# Reading the surface of a ribosomal protein, one swap at a time

The binder in this post covers a patch where an exposed strand edge meets two short helical stretches, with greasy side chains in the middle and charged ones around the rim. The patch belongs to the large ribosomal subunit protein uL23 from Spirochaetota, a protein that sits near the exit of the ribosome's peptide tunnel.

The binder is a nanobody, a single antibody domain that reaches its target through three loops, CDR1 to CDR3. Every structure and every outcome here is computed by a prediction model, not measured at the bench, so whether any of these designs really binds is unknown.

Target, uL23: MRADQIIIEPVLSEKTNIAREGETKKYTFKVRMDSNKFQIKAAVKELFGVEVADCNVMIVKGKPKYSRGKGGSILGNTGDWKKAVVTLAKGASIQAIEGV

Starting nanobody: EVQLQASGGGLVQAGGSLRLSCAASGSIYAPFRMAWYRQSPGKERELVAKSVNQTITYADSVKGRFTISNDAAKNTVDLQMNSLKPEDTAVYYCNAYVFVRRDSSFPIEEVWGQGTQVTVSS

Folding the sequences together gives this model.
Amino acid sequence: MRADQIIIEPVLSEKTNIAREGETKKYTFKVRMDSNKFQIKAAVKELFGVEVADCNVMIVKGKPKYSRGKGGSILGNTGDWKKAVVTLAKGASIQAIEGV
Amino acid sequence: EVQLQASGGGLVQAGGSLRLSCAASGSIYAPFRMAWYRQSPGKERELVAKSVNQTITYADSVKGRFTISNDAAKNTVDLQMNSLKPEDTAVYYCNAYVFVRRDSSFPIEEVWGQGTQVTVSS
């Protein structure tokens, strides 16, 4: 599975959590639902050229949402998605995400 | 949307130099990974040079002869090719990975430029 098929997009509202001294940065990504943490770590390394120390995954539940369609209301939601919080090796960063 | 256009190819004698440019157009251009590939007839496309997160990687066959760089004034990613050899003859393609702004999301997309022909005569 290609790295850009595993890592869908960064989640910018949850970016960098920086510790003082020995800086260890964390980045949050929306990832493919059928991916595992080993695939995600490899994909981040391939796409962004950074060493990954840890990866934590979770499922974020979608919310119900009504919209007006032809013939009345249609129940929808944002859909469930998989979130990955990726911890980089000490001193590493993803400059492209920092500049967004 | 981001579009790539490769230019600078041509015919050059062995030992000569060429500079290829890959220009981005469309919305704000901010690739996080840039690469040059090449493909000779009957062969697989191969990586020539890659720049990701300020780390640059070259194929062994071009090390010391080719240099990838950014030209911020022209908003291009360039490939300077020196000491060219007939075996460098190929179609050269630029490639980028970008964040694409959509409504409430920034998906990752891979973008390719059109090829530019490089022909090195002996």

Residues are numbered sequentially along each chain, not by an antibody scheme.

On the target, the strand runs through I8, E9 and P10, and the helical stretches carry E46, L47 and F48, and Q95, A96 and I97. In the starting model, F32 and R33 (CDR1) sit over the E46–F48 helix, and V52 and N53 (CDR2) reach F48, G49 and the S93–Q95 stretch. CDR3 does the rest, from Y97 to E110. Each variant below is compared with the current lead, the best design so far.

## The F48 cluster and the I8 strand

What happens when two CDR3 residues become bulkier aromatics, F99W/E110Y? The variant is disfavored by the calculation. F99 touches P10, F48, A96, I97 and V100 of the target. W99 keeps P10, F48 and I97 and gains an H-bond to the backbone of A96. E110 forms a salt bridge with the target's R2, while Y110 only rests against it. Losing that charge pairing may be part of the cost, but the swaps came together.

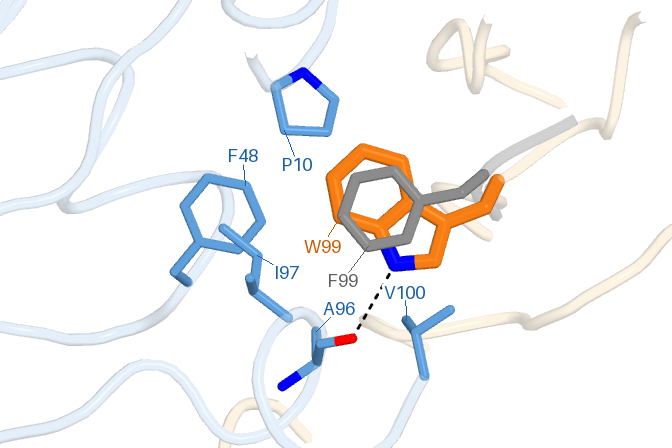
F99W, with target residues P10, F48, A96, I97 and V100; the old side chain is gray, the new one orange and the target's residues blue. Here and below, any dashes link polar atoms that lie close in one sampled model; the text counts only contacts that most of the models share.

How does the strand side of CDR3 take P107A/I108N? This one is strongly disfavored, and the model no longer settles on a reliable placement. In the lead, P107 makes only slight contact with I8 and E9, but I108 packs against I7 and pairs backbone to backbone with I8. A likely reason is that asparagine is polar where isoleucine offered grease.

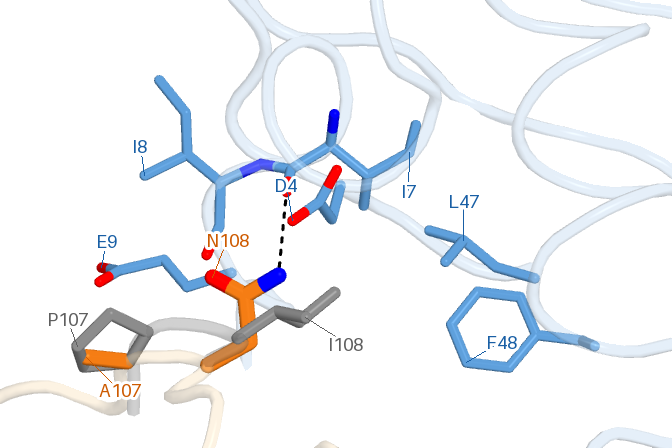
P107A and I108N, with target residues D4, I7, I8, E9, L47 and F48.

What if three greasy contacts shrink at once, as F32P/V52A/F99L? The calculation disfavors the trio. P32 loses L47 but keeps F48 and A96, A52 loses G49 but keeps F48, and L99 holds only P10 and A96. Elsewhere the binder gains a K50 salt bridge with E46, and T55 gains an H-bond to the backbone of G49. The lost nonpolar contact probably outweighs these polar gains.

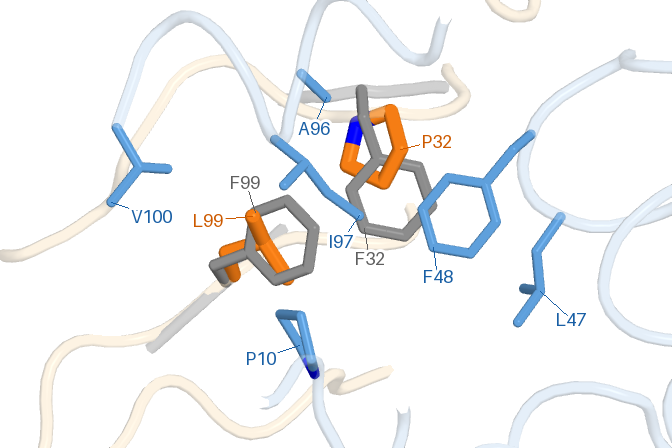
F32P and F99L, with target residues P10, L47, F48, A96, I97 and V100.

And if the same cluster receives F32W/F99Y? The variant is strongly disfavored, again without a trustworthy pose. F32 had covered L47, F48 and A96, next to F99's broad greasy contact. Tryptophan adds bulk and tyrosine adds a polar hydroxyl, and either could upset a nonpolar cluster; the pair doesn't say which matters.

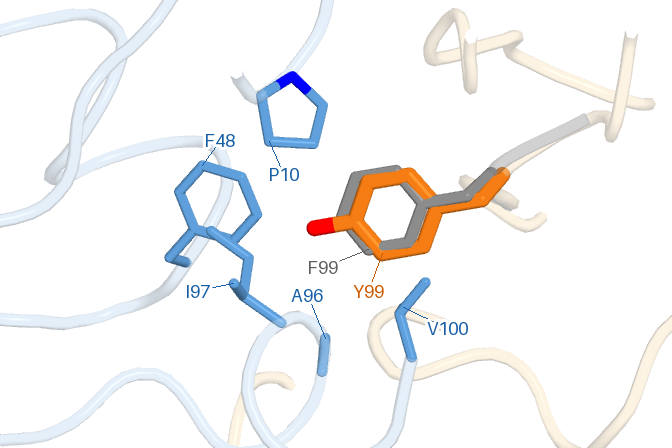
F99Y, with target residues P10, F48, A96, I97 and V100.

## From E9 and L12 to the S93–Q95 stretch

Does V52A/S105G/F106W change the balance? Barely: the calculation neither favors nor disfavors it. A52 gives up G49 but stays on F48, and G105 sits near E9 much as S105 did. W106 keeps everything F106 had, namely packing on L12 and V100 and a backbone H-bond to E9. One large aromatic replaces another here, which may be why little moves.

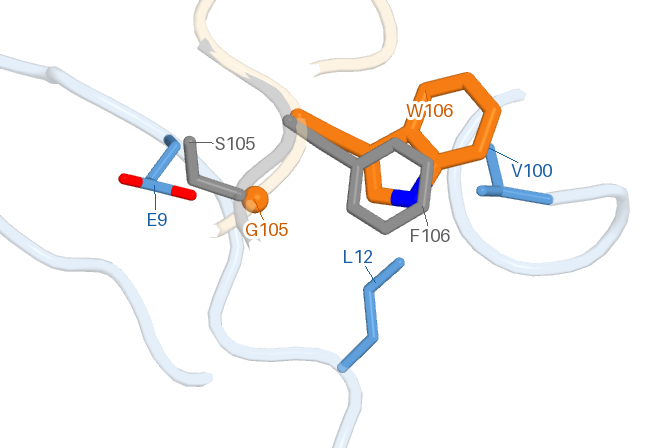
S105G and F106W, with target residues E9, L12 and V100.

What do three more polar side chains do, in V52T/F99Y/I108S? They are strongly disfavored together, and the predicted placement falls apart. V52 had packed on F48 and G49, F99 on the cluster around F48, and I108 on I7. Each swap adds a hydroxyl to a greasy contact, a plausible shared weakness, though no single swap can be blamed.

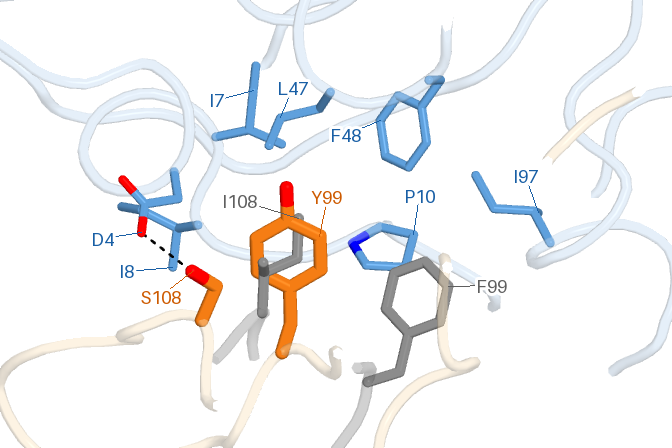
F99Y and I108S, with target residues D4, I7, I8, P10, L47, F48 and I97.

How does N53M/Y97D/E110N fare, with changes in CDR2 and at both ends of CDR3? It is strongly disfavored, with no dependable pose. N53's side chain had made H-bonds to the backbone of S93 and Q95, Y97 had packed on D4 and L47, and E110 had paired with R2. One likely problem is D97, which would bring a negative charge toward the target's own D4.

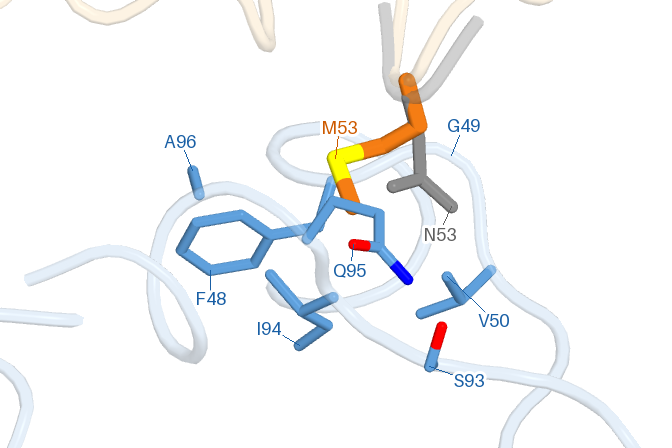
N53M laid onto the earlier design's pose, with target residues F48, G49, V50, S93, I94, Q95 and A96.

What about the gentler pair F32V/N53D? It comes out level with the current lead. V32 still packs on L47 and F48 but leaves A96, which A30 now touches. D53 rests on Q95 without N53's H-bonds to the backbone. Y29 also gains L12 and F106 gains P10, so new contacts may offset the lost ones.

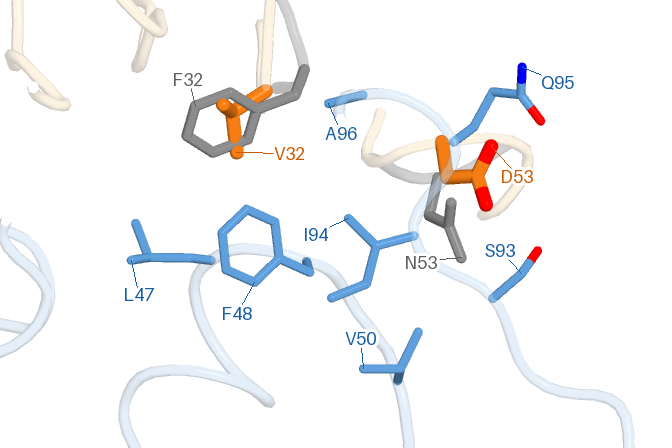
F32V and N53D, with target residues L47, F48, V50, S93, I94, Q95 and A96.

## The E9 edge and the E46–F48 helix

Can both spots take flexible or branched grease, as F32M/S105I? The calculation disfavors this variant. M32 keeps L47 and F48 but not A96. I105 now packs on E9, yet F106's backbone H-bond to E9 is gone, as is R33's salt bridge with E46. Isoleucine offers a charged glutamate nothing polar, which may be part of the trouble.

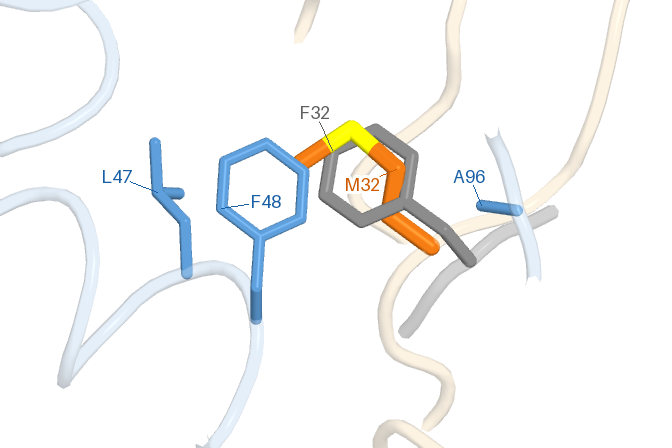
F32M, with target residues L47, F48 and A96.

What follows from F99L/F106Y in CDR3? This variant is favored by the calculation and becomes the current lead. The contacts don't explain why. L99 touches only P10, and Y106 keeps L12 and the backbone H-bond to E9 but drops V100. R33 loses its salt bridge with E46, though it keeps an H-bond to that residue's backbone. F99L was also in the disfavored F32P/V52A/F99L, so its effect seems to depend on its company.

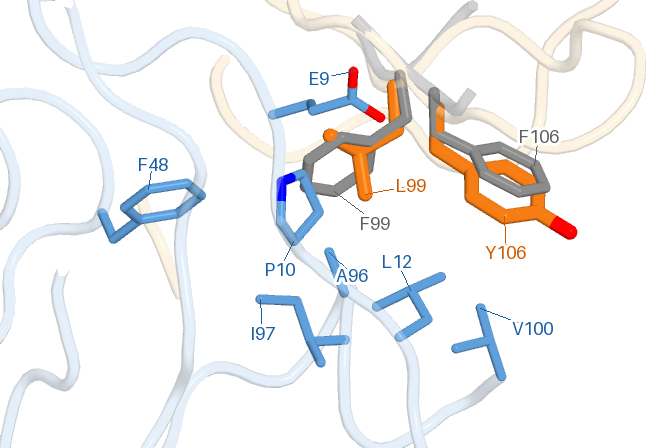
F99L and F106Y, with target residues E9, P10, L12, F48, A96, I97 and V100.

How does the new lead respond to A30I/R33S/E110R? It stays about where it was. I30 leaves A96, and S33 loses R33's H-bond to the backbone of E46, which K50 now supplies. R110 packs on R2 and D4, trading a salt bridge for a like charge beside R2. Its new closeness to the acidic D4 may soften that trade.

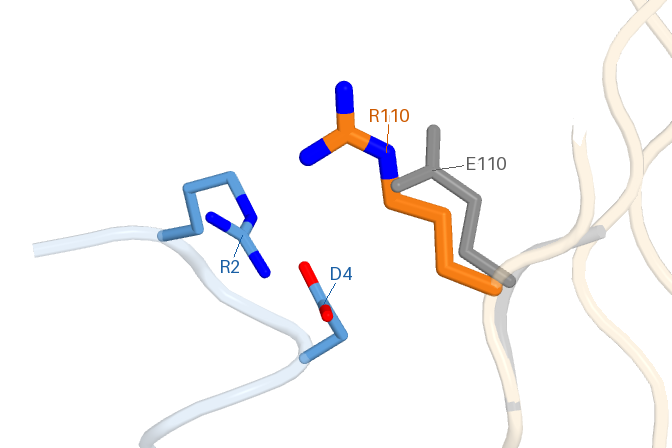
E110R, with target residues R2 and D4.

And F32A/R33S/S105H, which trims CDR1 and adds a ring in CDR3? The calculation favors it, and it takes over as the current lead. A32 keeps F48 but loses L47, and S33 has no steady contact with the target. H105 both packs on E9 and H-bonds to it, where S105 had only brushed past. A polar histidine plausibly suits an acidic neighbor, but three swaps share the credit. Y29 also gains an H-bond to the backbone of I97.

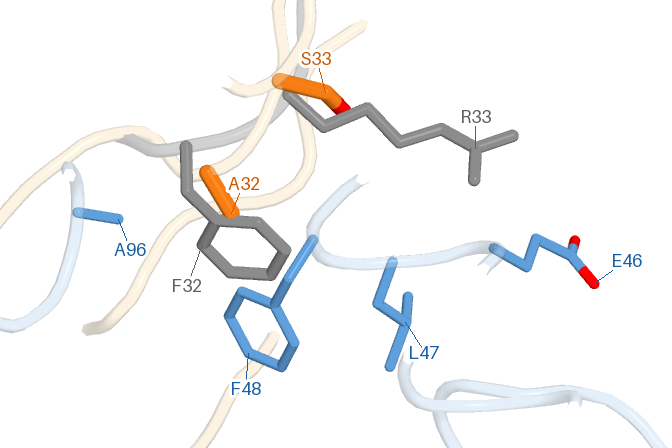
F32A and R33S, with target residues E46, L47, F48 and A96.

## L12, I97 and the loops beside them

What does Y29F/N53D do to this lead? It is strongly disfavored. F29 still packs on L12 but cannot make Y29's H-bond to the backbone of I97. D53 keeps Q95 but loses N53's H-bonds to the backbone of S93 and Q95. Losing polar links at both sites may explain the drop, though N53D came out level beside F32V.

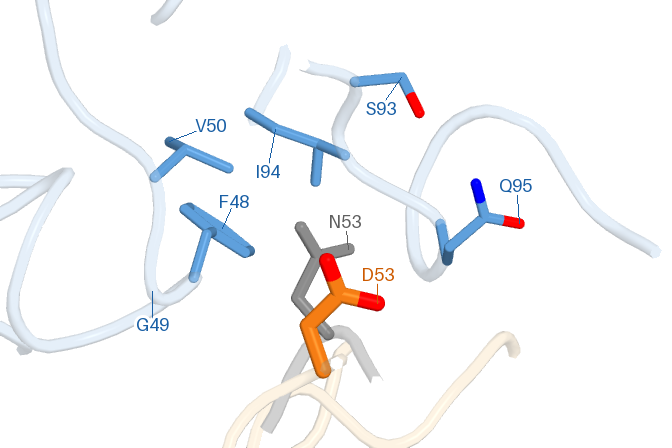
N53D, with target residues F48, G49, V50, S93, I94 and Q95.

What if Y29F comes with V52I instead? The calculation sees no real change. F29 again keeps L12 and loses the H-bond to I97's backbone, so that loss looks tolerable here. I52 packs on F48 and G49 just as V52 did, one branched greasy side chain standing in for another.

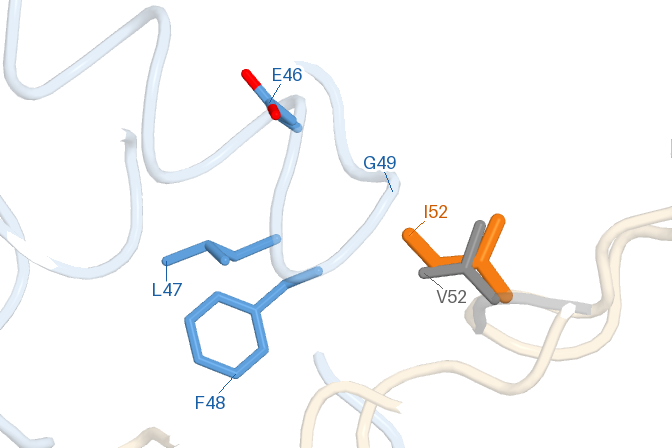
V52I, with target residues E46, L47, F48 and G49.

## The center of CDR3 and the R2–D4 end

How much rests on the middle of CDR3, tested by Y97F/L99G? The variant is strongly disfavored, and no reliable pose survives. Y97 had packed on D4 and L47, and L99 on P10, F48 and A96. Glycine has no side chain to cover that greasy trio, a likely cause, though the loss of Y97's hydroxyl can't be ruled out.

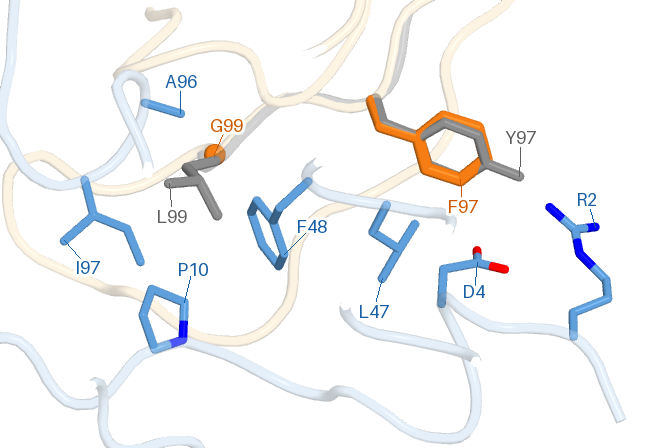
Y97F and L99G laid onto the earlier design's pose, with target residues R2, D4, P10, L47, F48, A96 and I97.

Are the outer contacts needed, as Y29A/E110G asks? The result is level with the lead. A29 drops L12 and the H-bond to I97, and G110 gives up the salt bridge with R2 for a backbone H-bond to D4. Y97 gains an H-bond to E46 and L99 adds I97, which may compensate.

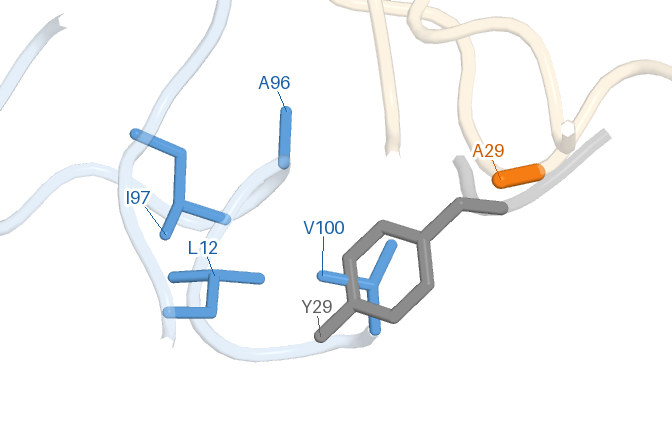
Y29A, with target residues L12, A96, I97 and V100.

What if E110G is joined by H105S? Now the calculation disfavors the variant. S105 only grazes E9, without H105's packing or H-bond, while G110 makes the same backbone H-bond to D4 as before. Since E110G came out level beside Y29A, suspicion falls on the lost histidine, but the pairing doesn't prove it.

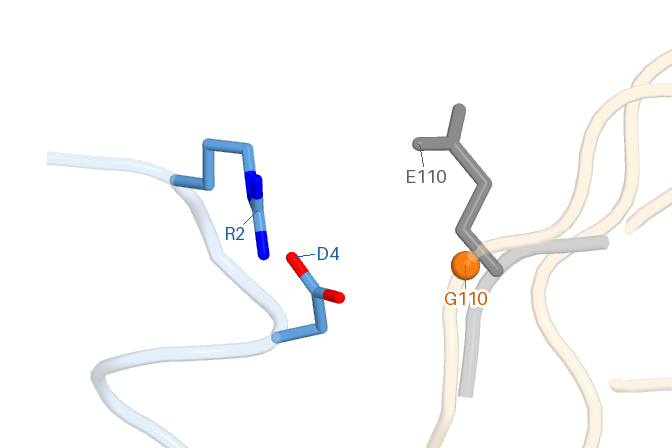
E110G, with target residues R2 and D4.

## What this surface asks of a binder

The overall best is the lead set by F32A/R33S/S105H, built on F99L/F106Y. It is strongly favored over the starting design.

Final nanobody: EVQLQASGGGLVQAGGSLRLSCAASGSIYAPASMAWYRQSPGKERELVAKSVNQTITYADSVKGRFTISNDAAKNTVDLQMNSLKPEDTAVYYCNAYVLVRRDSHYPIEEVWGQGTQVTVSS

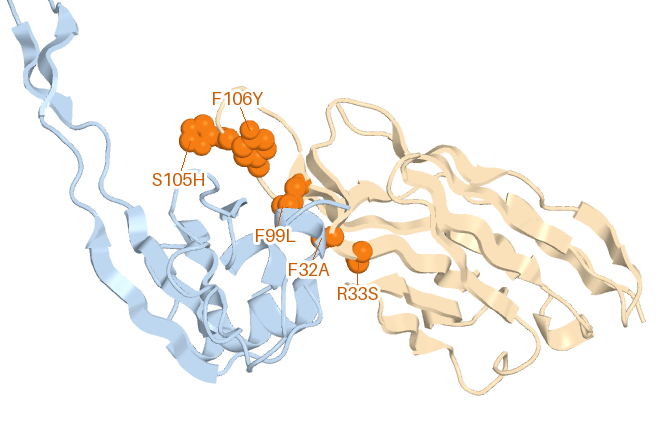
The whole final complex, with the target pale blue, the binder pale orange and the side chains that differ from the start shown as orange spheres.

The predictions favor a greasy CDR3 center. Position 99 wants a nonpolar side chain of moderate size against P10, F48 and A96: leucine is in the best design, while variants with tyrosine, tryptophan or glycine there all lose ground. Position 108 wants isoleucine beside the I8 strand, since both variants with a polar residue there collapse. Y97 is best left alone, as aspartate and phenylalanine each appear in a strongly disfavored variant.

Around that center, position 106 accepts a large aromatic over L12, and position 105 seems to reward a polar partner for E9, with histidine the best found. N53 is the safer choice near S93 and Q95, because aspartate gives mixed results. Position 52 needs only a modest greasy contact with F48.

The rim is more forgiving. Position 32 can shrink to alanine, R33 can become serine, and Y29 and E110 each tolerate some swaps. The main things to avoid are polar groups in the greasy center and a negative charge at 97, near D4. Because nearly every swap traveled with others, these are leanings rather than rules.